The surface covered by the starting binder ran across the helices of a kinesin light chain from Rotaria. At one end lay a largely nonpolar strip formed by target Tyr4, Ala7, Phe10, Tyr11, Ala14, Ile17 and Tyr18, bordered by Leu22, His26 and Arg27. The site continued over an asparagine-rich middle to a distal patch around target Gly122, Asn161 and Tyr164. The binder was a 70-residue minibinder with two helices, the second lying along the strip.

Target sequence: MGDYSKALEFYDKAVKIYEKTLPPNHRSLATSYNNIGLVYNHMGDYSKALEFYDKALKIREKTLPPNHPSLATSSNNIGGVYNSMGDYSKALEFYDKALKIFQITLPPNHPSLATSYNNIGGVYNSMGDYSKALSFLEKTLAIRQKSLPPTHPHVKTVIDNIDYVKKKM

Starting binder sequence: MSSKLERFKKSLGTMPEDNEQVLKDLAYEEGVSPELLKELREIFEEIGEILSKEVEKEEKQNKDEDGFKS

The predicted pose of the binder on its target:
């Protein structure tokens, strides 16, 4: 808790430097706001996490074209906070926004698509919709198996989660 | 082995962004001096050290649990 507060103090120093030296809405400011949001999310301060993720998203919406991958990053991270809060409707809304951008902009076996499917599968698991959870986790595995060995933690984790969900069905 | 199958393992689902890429982007910005870049690098190094230690503490505290709640 206290060490996360020190990390936030250092991020505040970086933001103050950016505000004095860069034009408004510079992409580096959005990057720092995104990473501040991650720290608050790790701390369980979901209100502050959302505040800073929204700051990053607002900059990106103002400065980037509509399907830019950084918009998907922002939407994915916001979805993650809503999932942690148990607001699964909002989590799915934001995860779906990220998935749609990645589907338009990335090749079909890109790791970010696997992350998006995995995150949606995780929400359906939390909701107890094991049929939908399984469907998305199988999409995740299909992608990860094409570029990673079966001993890779990302492959092992999704296999374990598929087995877990199957047992719950 | 069966305890791991009793819990859904959390994914690495967040998308952190790279502070090193920030420093690279800023190296060519007008009004950003080498001294300022050095200050920012030092700030990001302190943040990285702090967060790495917090992750290690969380992993040690959770090493008897299933992978789902890490």
């Amino acid at each position: 808790m206290g060490d996360y507060s020190k990390a936030l103090e250092f991020y505040d120093k970086a933001v103050k430097i950016y505000e004095k030296t860069l034009p408004p809405n510079h992409r580096s400011l959005a990057t720092s706001y995104n990473n501040i949001g991650l720290v608050y999310n790790h701390m369980g301060d979901y209100s502050k996490a959302l505040e800073f993720y929204d700051k990053a998203l607002k900059i990106r919406e103002k400065t980037l074209p509509p399907n830019h991958p950084s918009l998907a990053t922002s939407s994915n991270n916001i979805g993650g906070v809503y999932n942690s809060m148990g607001d699964y409707s909002k989590a799915l809304e934001f995860y779906d926004k990220a998935l749609k951008i990645f589907q338009i902009t990335l090749p079909p076996n890109h790791p970010s698509l696997a992350t998006s499917y995995n995150n949606i599968g995780g929400v359906y698991n939390s909701m107890g919709d094991y049929s939908k959870a399984l469907s998305f986790l199988e999409k995740t595995l299909a992608i990860r198996q094409k570029s990673l060995p079966p001993t890779h933690p990302h492959v092992k984790t999704v296999i374990d989660n598929i087995d877990y969900v199957k047992k719950k069905m | 082995m069966s305890s791991k199958l009793e819990r859904f393992k959390k994914s690495l689902g967040t998308m952190p962004e790279d502070n090193e890429q920030v420093l690279k982007d800023l190296a060519y910005e007008e009004g950003v001096s080498p001294e300022l870049l050095k200050e920012l690098r030092e700030i990001f190094e302190e943040i990285g050290e702090i967060l790495s230690k917090e992750v290690e503490k969380e992993e040690k505290q959770n090493k008897d649990e299933d992978g789902f709640k890490s």

All structures and binding effects described here were predicted by computation, and none was measured experimentally. Each trial added mutations to the best design so far, called the reference.

## Trial 1: E17D/I50L

Binder Glu17 touched target Asn34, Asn35 and Thr73 and formed a salt bridge with Arg60, while binder Ile50 lay against target Asp3, Lys6, Ala7 and Phe10. The E17D/I50L variant was predicted to keep its affinity, and the reference stayed unchanged. Asp17 retained the salt bridge and hydrogen-bonded to target Asn34, and Leu50 met the same partners as isoleucine. Both mutations apparently preserved the relevant chemistry.

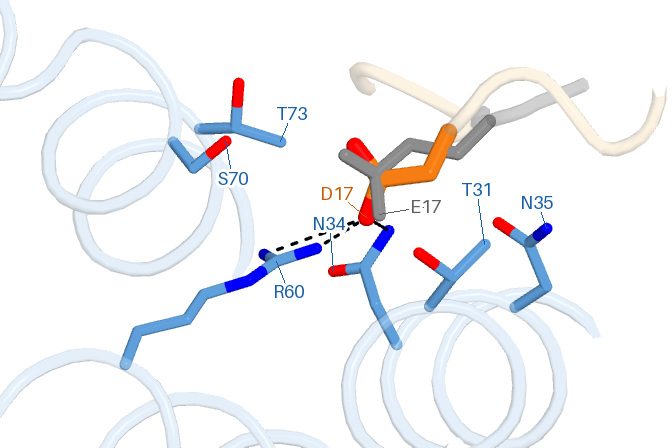
Binder E17D, with the old side chain in gray, the new in orange, and target residues including Thr31, Asn34, Asn35 and Arg60 in blue. Each close-up shows one of several predicted models, with close polar atoms joined by dashes; a bond that most other predictions lack is treated as absent in the text.

## Trial 2: S11N/M15I

Binder Ser11 grazed target Asn118, and binder Met15 nestled among target Thr73, Asn76, Phe102, Ser112 and Thr115. It seemed that S11N/M15I left predicted affinity where it was, and the pair was not adopted. Asn11 found no lasting partner. The shorter Ile15 lost target Ser112 and Thr115 but kept a backbone hydrogen bond to Asn77, suggesting that methionine's extra reach mattered little.

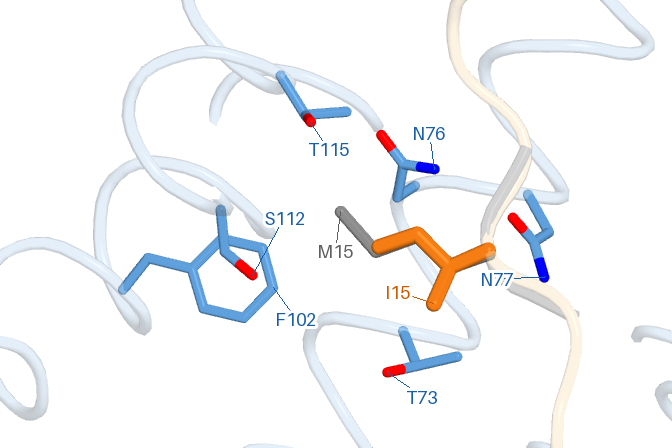
Binder M15I among target Thr73, Asn76, Asn77, Phe102, Ser112 and Thr115.

## Trial 3: F8R/I50V

Binder Phe8 filled the distal patch, and binder Ile50 sat on the strip. When F8R/I50V was modeled, it appeared to impair binding. The binder shifted, Arg8 made no stable contact, and Val50 no longer reached target Ala7 or Phe10. Both mutations gave up nonpolar packing, so either could have been responsible.

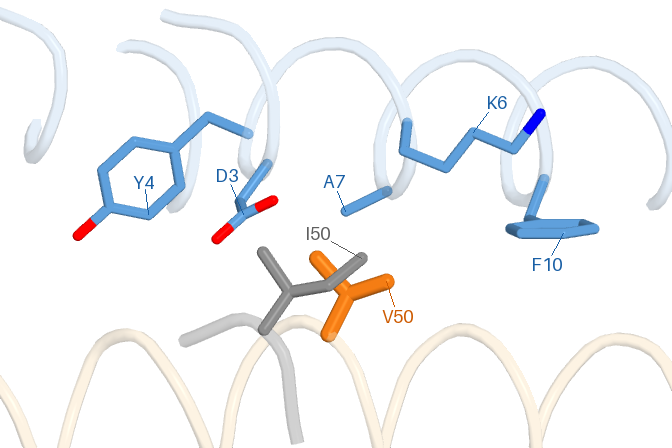
Binder I50V beside target Asp3, Tyr4, Lys6, Ala7 and Phe10.

## Trial 4: E6D/F8L

Binder Glu6 only brushed target Tyr164, against which binder Phe8 also rested. The E6D/F8L substitutions reduced predicted affinity. In an altered pose, Asp6 was free and Leu8 lay on target Leu38 and His42, while binder Gly13 and Met15 lost contacts in the middle of the site. Leucine may have been too small to replace the aromatic ring.

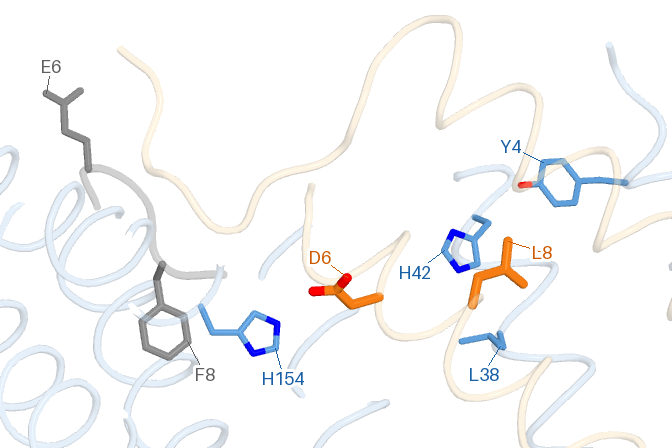
Binder F8L and E6D with target Tyr4, Leu38, His42 and His154, the old binder superposed on the new pose.

## Trial 5: E6Y/E39N

Binder Glu6 lay at the edge of target Tyr164, and binder Glu39 leaned on target Ile17. In the model, E6Y/E39N rendered the binder less sticky toward the target. Tyr6 packed against target Tyr164, but Asn39 lost hold of Ile17. The new aromatic contact perhaps failed to compensate for shortening a side chain on the strip.

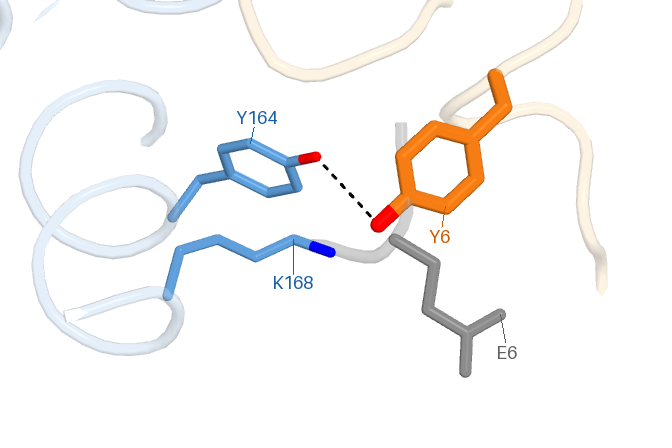
Binder E6Y near target Tyr164 and Lys168, the old binder superposed on the new pose.

## Trial 6: N19L/L40P

Binder Asn19 hydrogen-bonded to target Asn35, and binder Leu40 sat among target Ala14, Ile17 and Tyr18. The N19L/L40P variant lost much of its predicted affinity. It could not be placed reliably on the target. Proline probably disrupted the second helix, although the loss of the Asn19 hydrogen bond may also have contributed.

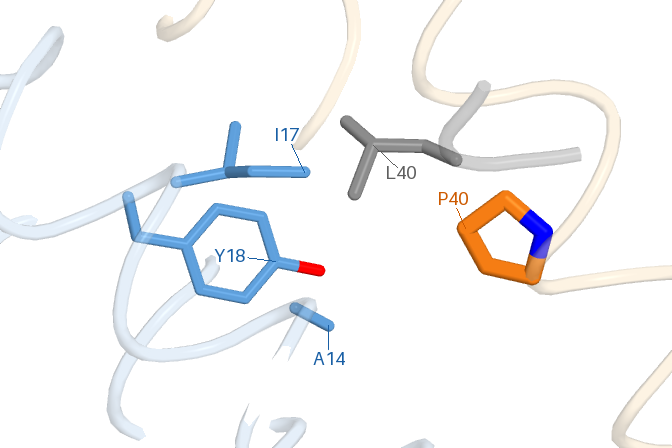
Binder L40P, superposed on the earlier pose, with target Ala14, Ile17 and Tyr18.

## Trial 7: E29H/I43W

Binder Glu29 hydrogen-bonded to target His26, and binder Ile43 fitted between target Phe10, Lys13 and Ala14. It seemed that E29H/I43W left computed affinity far lower. No dependable bound arrangement emerged. Tryptophan was plausibly too bulky for this closely packed position, but its effect could not be separated from that of E29H.

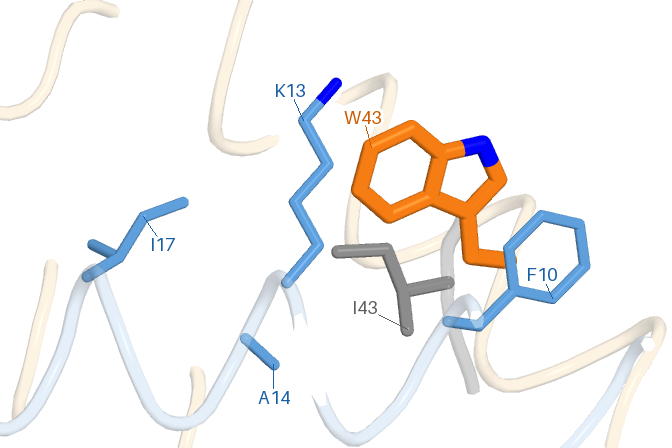
Binder I43W beside target Phe10, Lys13, Ala14 and Ile17.

## Trial 8: L5W/E54F

Binder Leu5 had no regular partner, whereas binder Glu54 touched target Tyr4 and the similarly charged Asp3. Modeling indicated that L5W/E54F impaired binding. The pose was too uncertain to assign new contacts. Any benefit from removing the repulsion may have been outweighed by the bulk of one or both rings.

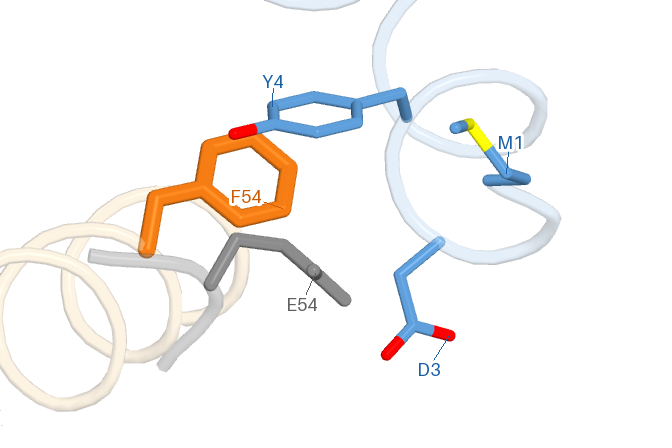
Binder E54F, superposed on the earlier pose, with target Met1, Asp3 and Tyr4.

## Trial 9: R7K/L40N

Binder Arg7 skimmed target Asn161 and Tyr164, and binder Leu40 covered target Ala14, Ile17 and Tyr18. The R7K/L40N substitutions sharply reduced predicted affinity. No trustworthy pose was obtained. Because R7K was conservative and peripheral, the likelier cause was Asn40, whose polar amide would be costly to bury against the strip.

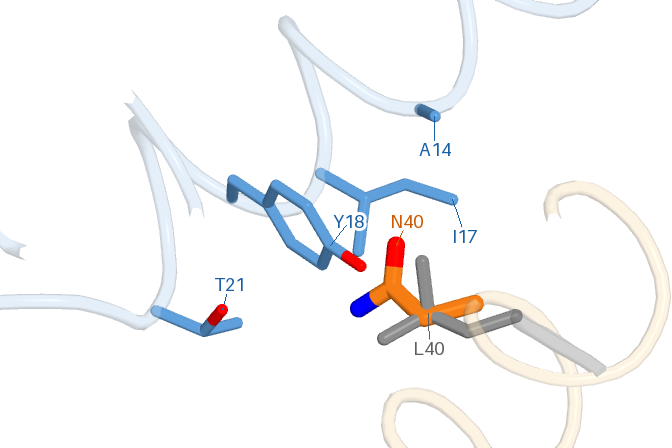
Binder L40N facing target Ala14, Ile17, Tyr18 and Thr21.

## Trial 10: E6K/V32F

Binder Glu6 made marginal contact with target Tyr164, as did Val32, in the loop between the binder's helices, with target Leu22. E6K/V32F was predicted to make the binder stickier, and this variant became the reference. Lys6 had no steady partner, but Phe32 packed against target Thr21 and Leu22, plausibly extending the nonpolar interface.

The pose also moved. Binder Glu29 formed a salt bridge with target Arg27, and binder Glu30 engaged target Leu22 and His26, while binder Gly13 and Met15 gave up central contacts. Neither mutation was tested alone.

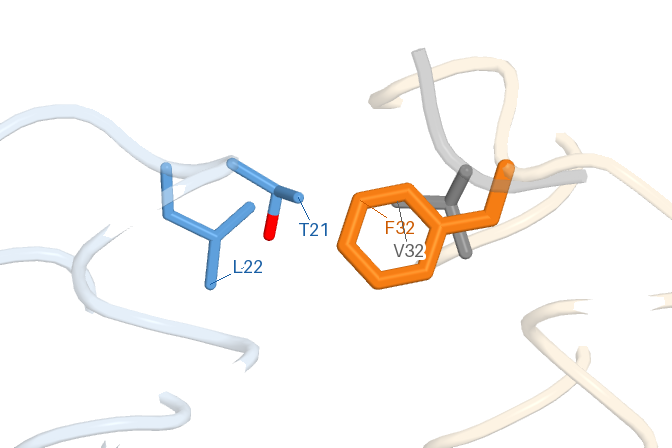
Binder V32F beside target Thr21 and Leu22.

## Trial 11: L26V/E46I

In the new reference, binder Leu26 touched target Tyr18 and Leu22, and binder Glu46 lay on target Phe10. The L26V/E46I variant kept about the same predicted affinity and was not carried forward. Val26 met target His26 instead, and Ile46 stayed on Phe10, a contact that apparently needed no charge. As the binder shifted, its Phe8 regained the distal patch and its Phe32, Leu36 and Ile50 lost some packing, changes that may have offset one another.

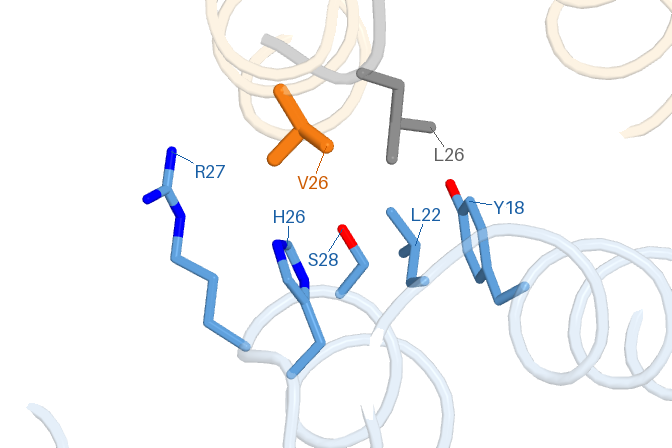
Binder L26V among target Tyr18, Leu22, His26, Arg27 and Ser28.

## Trial 12: D25E/L26Y

Binder Asp25 formed a salt bridge with target Arg27, next to binder Leu26 on target Tyr18 and Leu22. D25E/L26Y appeared to leave modeled affinity lower. Glu25 preserved the salt bridge, but Tyr26 retained only target Leu22. The pose changed, with binder Phe8 replacing binder Phe68, which had occupied the distal patch in the reference. The larger tyrosine may have fitted poorly, since losing target Tyr18 had been tolerated in the valine variant.

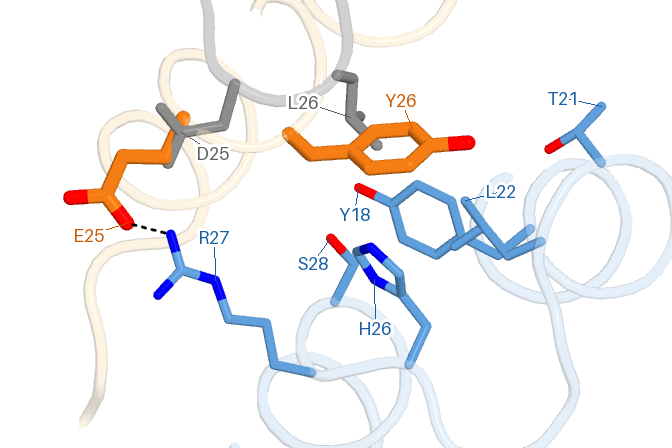
Binder L26Y and D25E near target Tyr18, Leu22, His26 and Arg27.

## Trial 13: E54A/S70N

Binder Glu54 rested on target Tyr4, close to the negative charge of Asp3, and the binder's terminal Ser70 scarcely reached target Asn118 and Thr157. When modeled, E54A/S70N appeared to enhance binding, and both mutations joined the reference. Ala54 packed against target Asp3 and Tyr4, Asn70 made no lasting contact, and binder Phe8 settled on target Tyr4, Leu38 and Val39. Relief of charge repulsion without the bulk of the earlier phenylalanine was a plausible explanation, though E54A was not isolated.

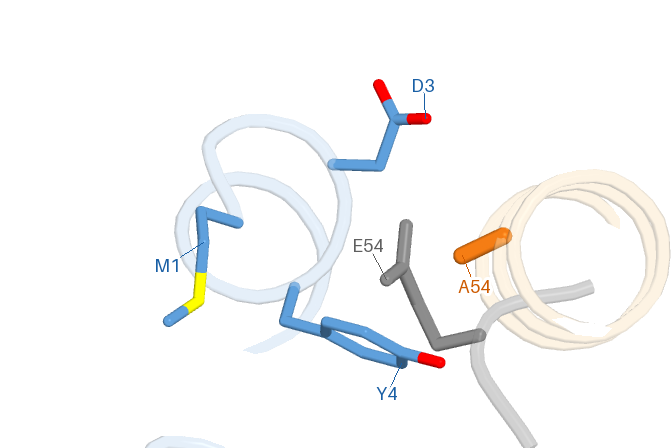
Binder E54A beside target Met1, Asp3 and Tyr4.

## Trial 14: F32R/E58Y

Binder Phe32 covered target Thr21 and Leu22, and binder Glu58 hydrogen-bonded to target Tyr4 and His42. The F32R/E58Y variant suffered a large loss of predicted affinity. Its position on the target was unresolved. The mutations probably loosened both ends of the strip, putting a charge at a nonpolar contact and removing a carboxylate that accepted hydrogen bonds.

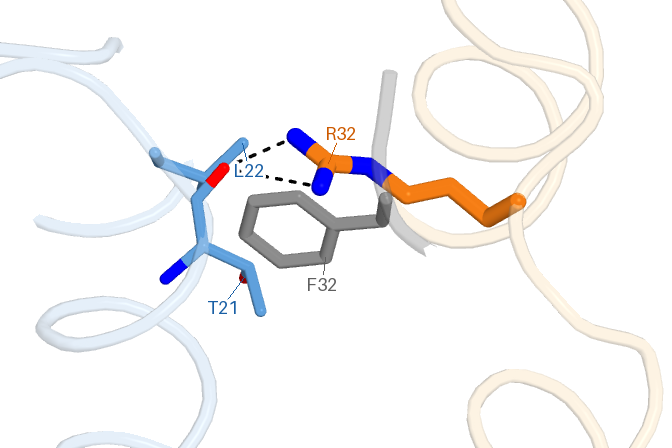
Binder F32R beside target Thr21 and Leu22.

## Trial 15: D18T/V22I

Binder Asp18 had no consistent contact, and binder Val22 just reached target Tyr18. It seemed that D18T/V22I left predicted affinity much lower. Thr18 grazed target Thr31, and Ile22 packed against Tyr18 and Thr31. These local gains did not explain the result. The binder also repositioned, drawing its Phe8 away from target Tyr4, Leu38 and Val39, which may have mattered more.

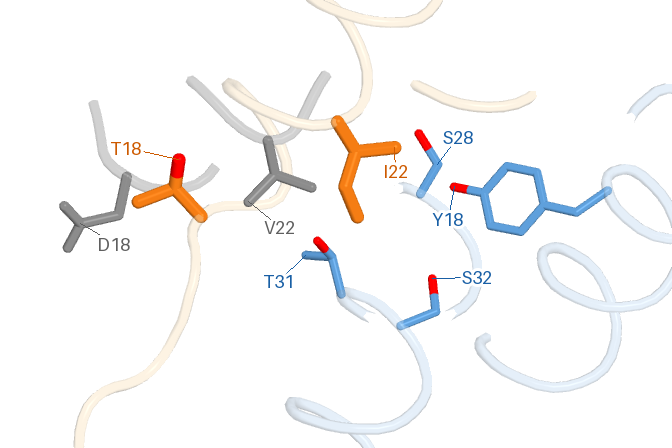
Binder V22I and D18T with target Tyr18, Ser28, Thr31 and Ser32, the old binder superposed on the new pose.

## Trial 16: I47W/F68T

Binder Ile47 lay against target Phe10 and Tyr11, while binder Phe68 filled the distal patch. The I47W/F68T substitutions greatly reduced computed affinity. In a shifted pose, Trp47 left target Phe10 and contacted Ala7, Tyr11, Asn35 and Val39. Thr68 disengaged, and binder Phe8 moved into the vacated patch. Crowding on the strip, loss of the tail's aromatic ring, or both could have accounted for the decline.

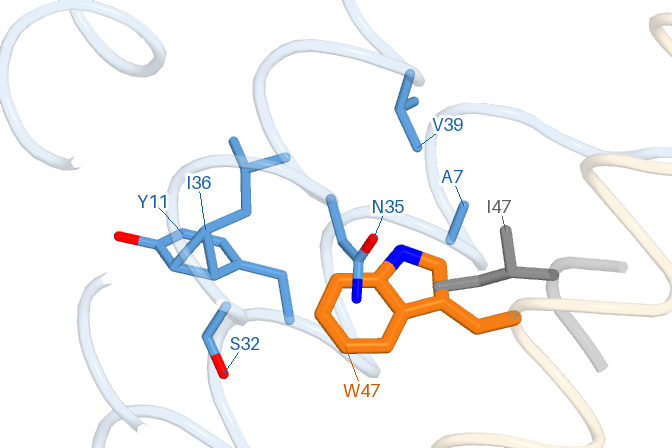
Binder I47W with target Ala7, Tyr11, Asn35 and Val39, the old binder superposed on the new pose.

## Trial 17: I43D/K69R

Binder Ile43 contacted target Phe10, Lys13 and Ala14, whereas binder Lys69 had no fixed partner. In the prediction, I43D/K69R rendered the binder far less sticky. No reliable complex emerged. Burying a carboxylate in place of isoleucine was the probable cause, despite the nearby positive charge of target Lys13.

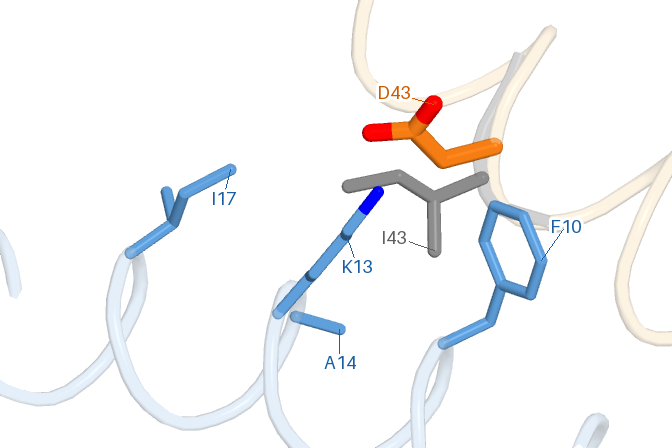
Binder I43D, superposed on the earlier pose, with target Phe10, Lys13, Ala14 and Ile17.

## Trial 18: F8M/E29M

Binder Phe8 sat among target Tyr4, Leu38, Val39 and His42, and binder Glu29 paired with target Arg27. The F8M/E29M variant was predicted to lose a great deal of affinity. Met8 kept only target Tyr4 and His42. Met29 exchanged the salt bridge for packing against target Leu22 and His26, both of which binder Glu30 lost. Reduced packing at position 8 and the missing polar bonds may each have contributed.

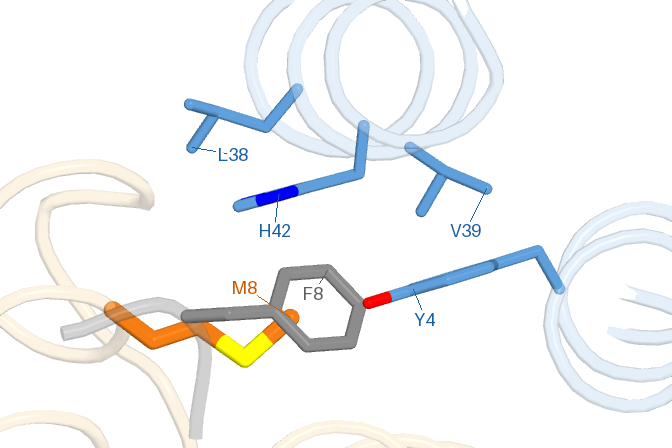
Binder F8M among target Tyr4, Leu38, Val39 and His42.

## Trial 19: V22I/V55I

Binder Val22 and Val55 made only glancing contact with target Tyr18 and Tyr4, respectively. In the model, V22I/V55I appeared to enhance binding, and the variant became the reference. Ile22 packed against target Thr31, Ile55 still only brushed Tyr4, and binder Ile50 lost its contact with target Asp3. The slightly larger side chains may have filled space better or stabilized the helices. V22I had also been present in trial 15, so that loss more likely involved D18T, alone or in combination.

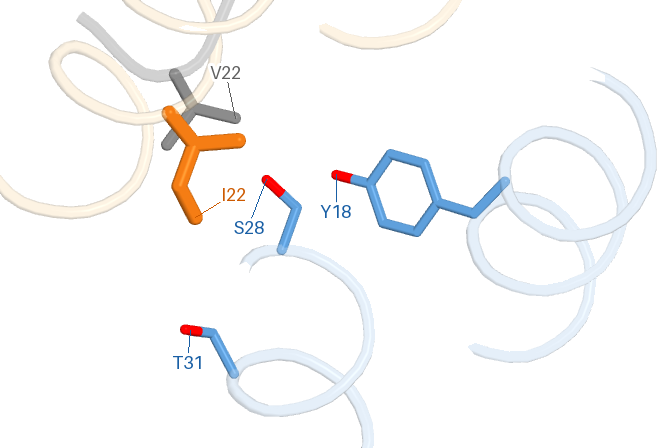
Binder V22I near target Tyr18, Ser28 and Thr31.

## The final design and the target's preferences

The best design carried E6K/V22I/V32F/E54A/V55I/S70N. It was predicted to bind far better than the starting design, and its interface was modeled with confidence.

Final binder sequence: MSSKLKRFKKSLGTMPEDNEQILKDLAYEEGFSPELLKELREIFEEIGEILSKAIEKEEKQNKDEDGFKN

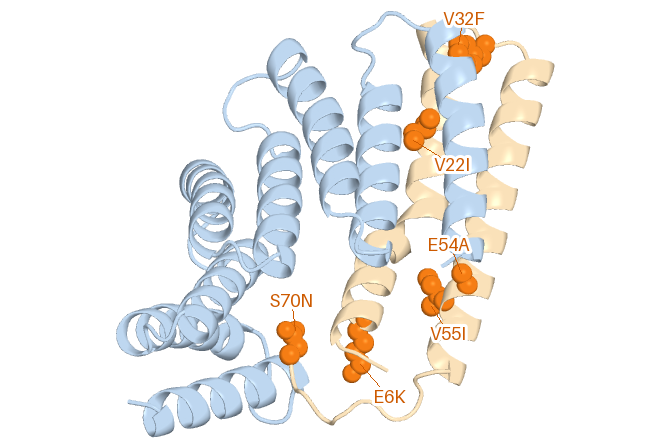
The whole final complex, with the target in pale blue, the binder in pale orange, and side chains that differ from the start as orange spheres.

The predictions favored a binder whose second helix laid medium-sized aliphatic side chains, notably Leu40, Ile43, Ile47 and Ile50, along the target's nonpolar strip. Binder Leu36 and Leu51 extended that face but were never varied. The better designs had phenylalanine at binder position 8, ultimately against target Tyr4, Leu38, Val39 and His42, and at position 32, against target Thr21 and Leu22. A small neutral residue at binder position 54 and isoleucine at 22 also accompanied gains. Acidic side chains suited the rim, where binder Asp25 and Glu29 paired with target Arg27, binder Glu30 with target His26, and binder Glu58 with target Tyr4 and His42.

The predictions disfavored proline or a polar residue at binder position 40, a negative charge at 43, tryptophan at 43 or 47, and aromatic rings at 26 or 54. Every variant that replaced binder Phe8 or Glu29 also fared worse. Because mutations were always made in pairs, these preferences for individual positions remained inferences.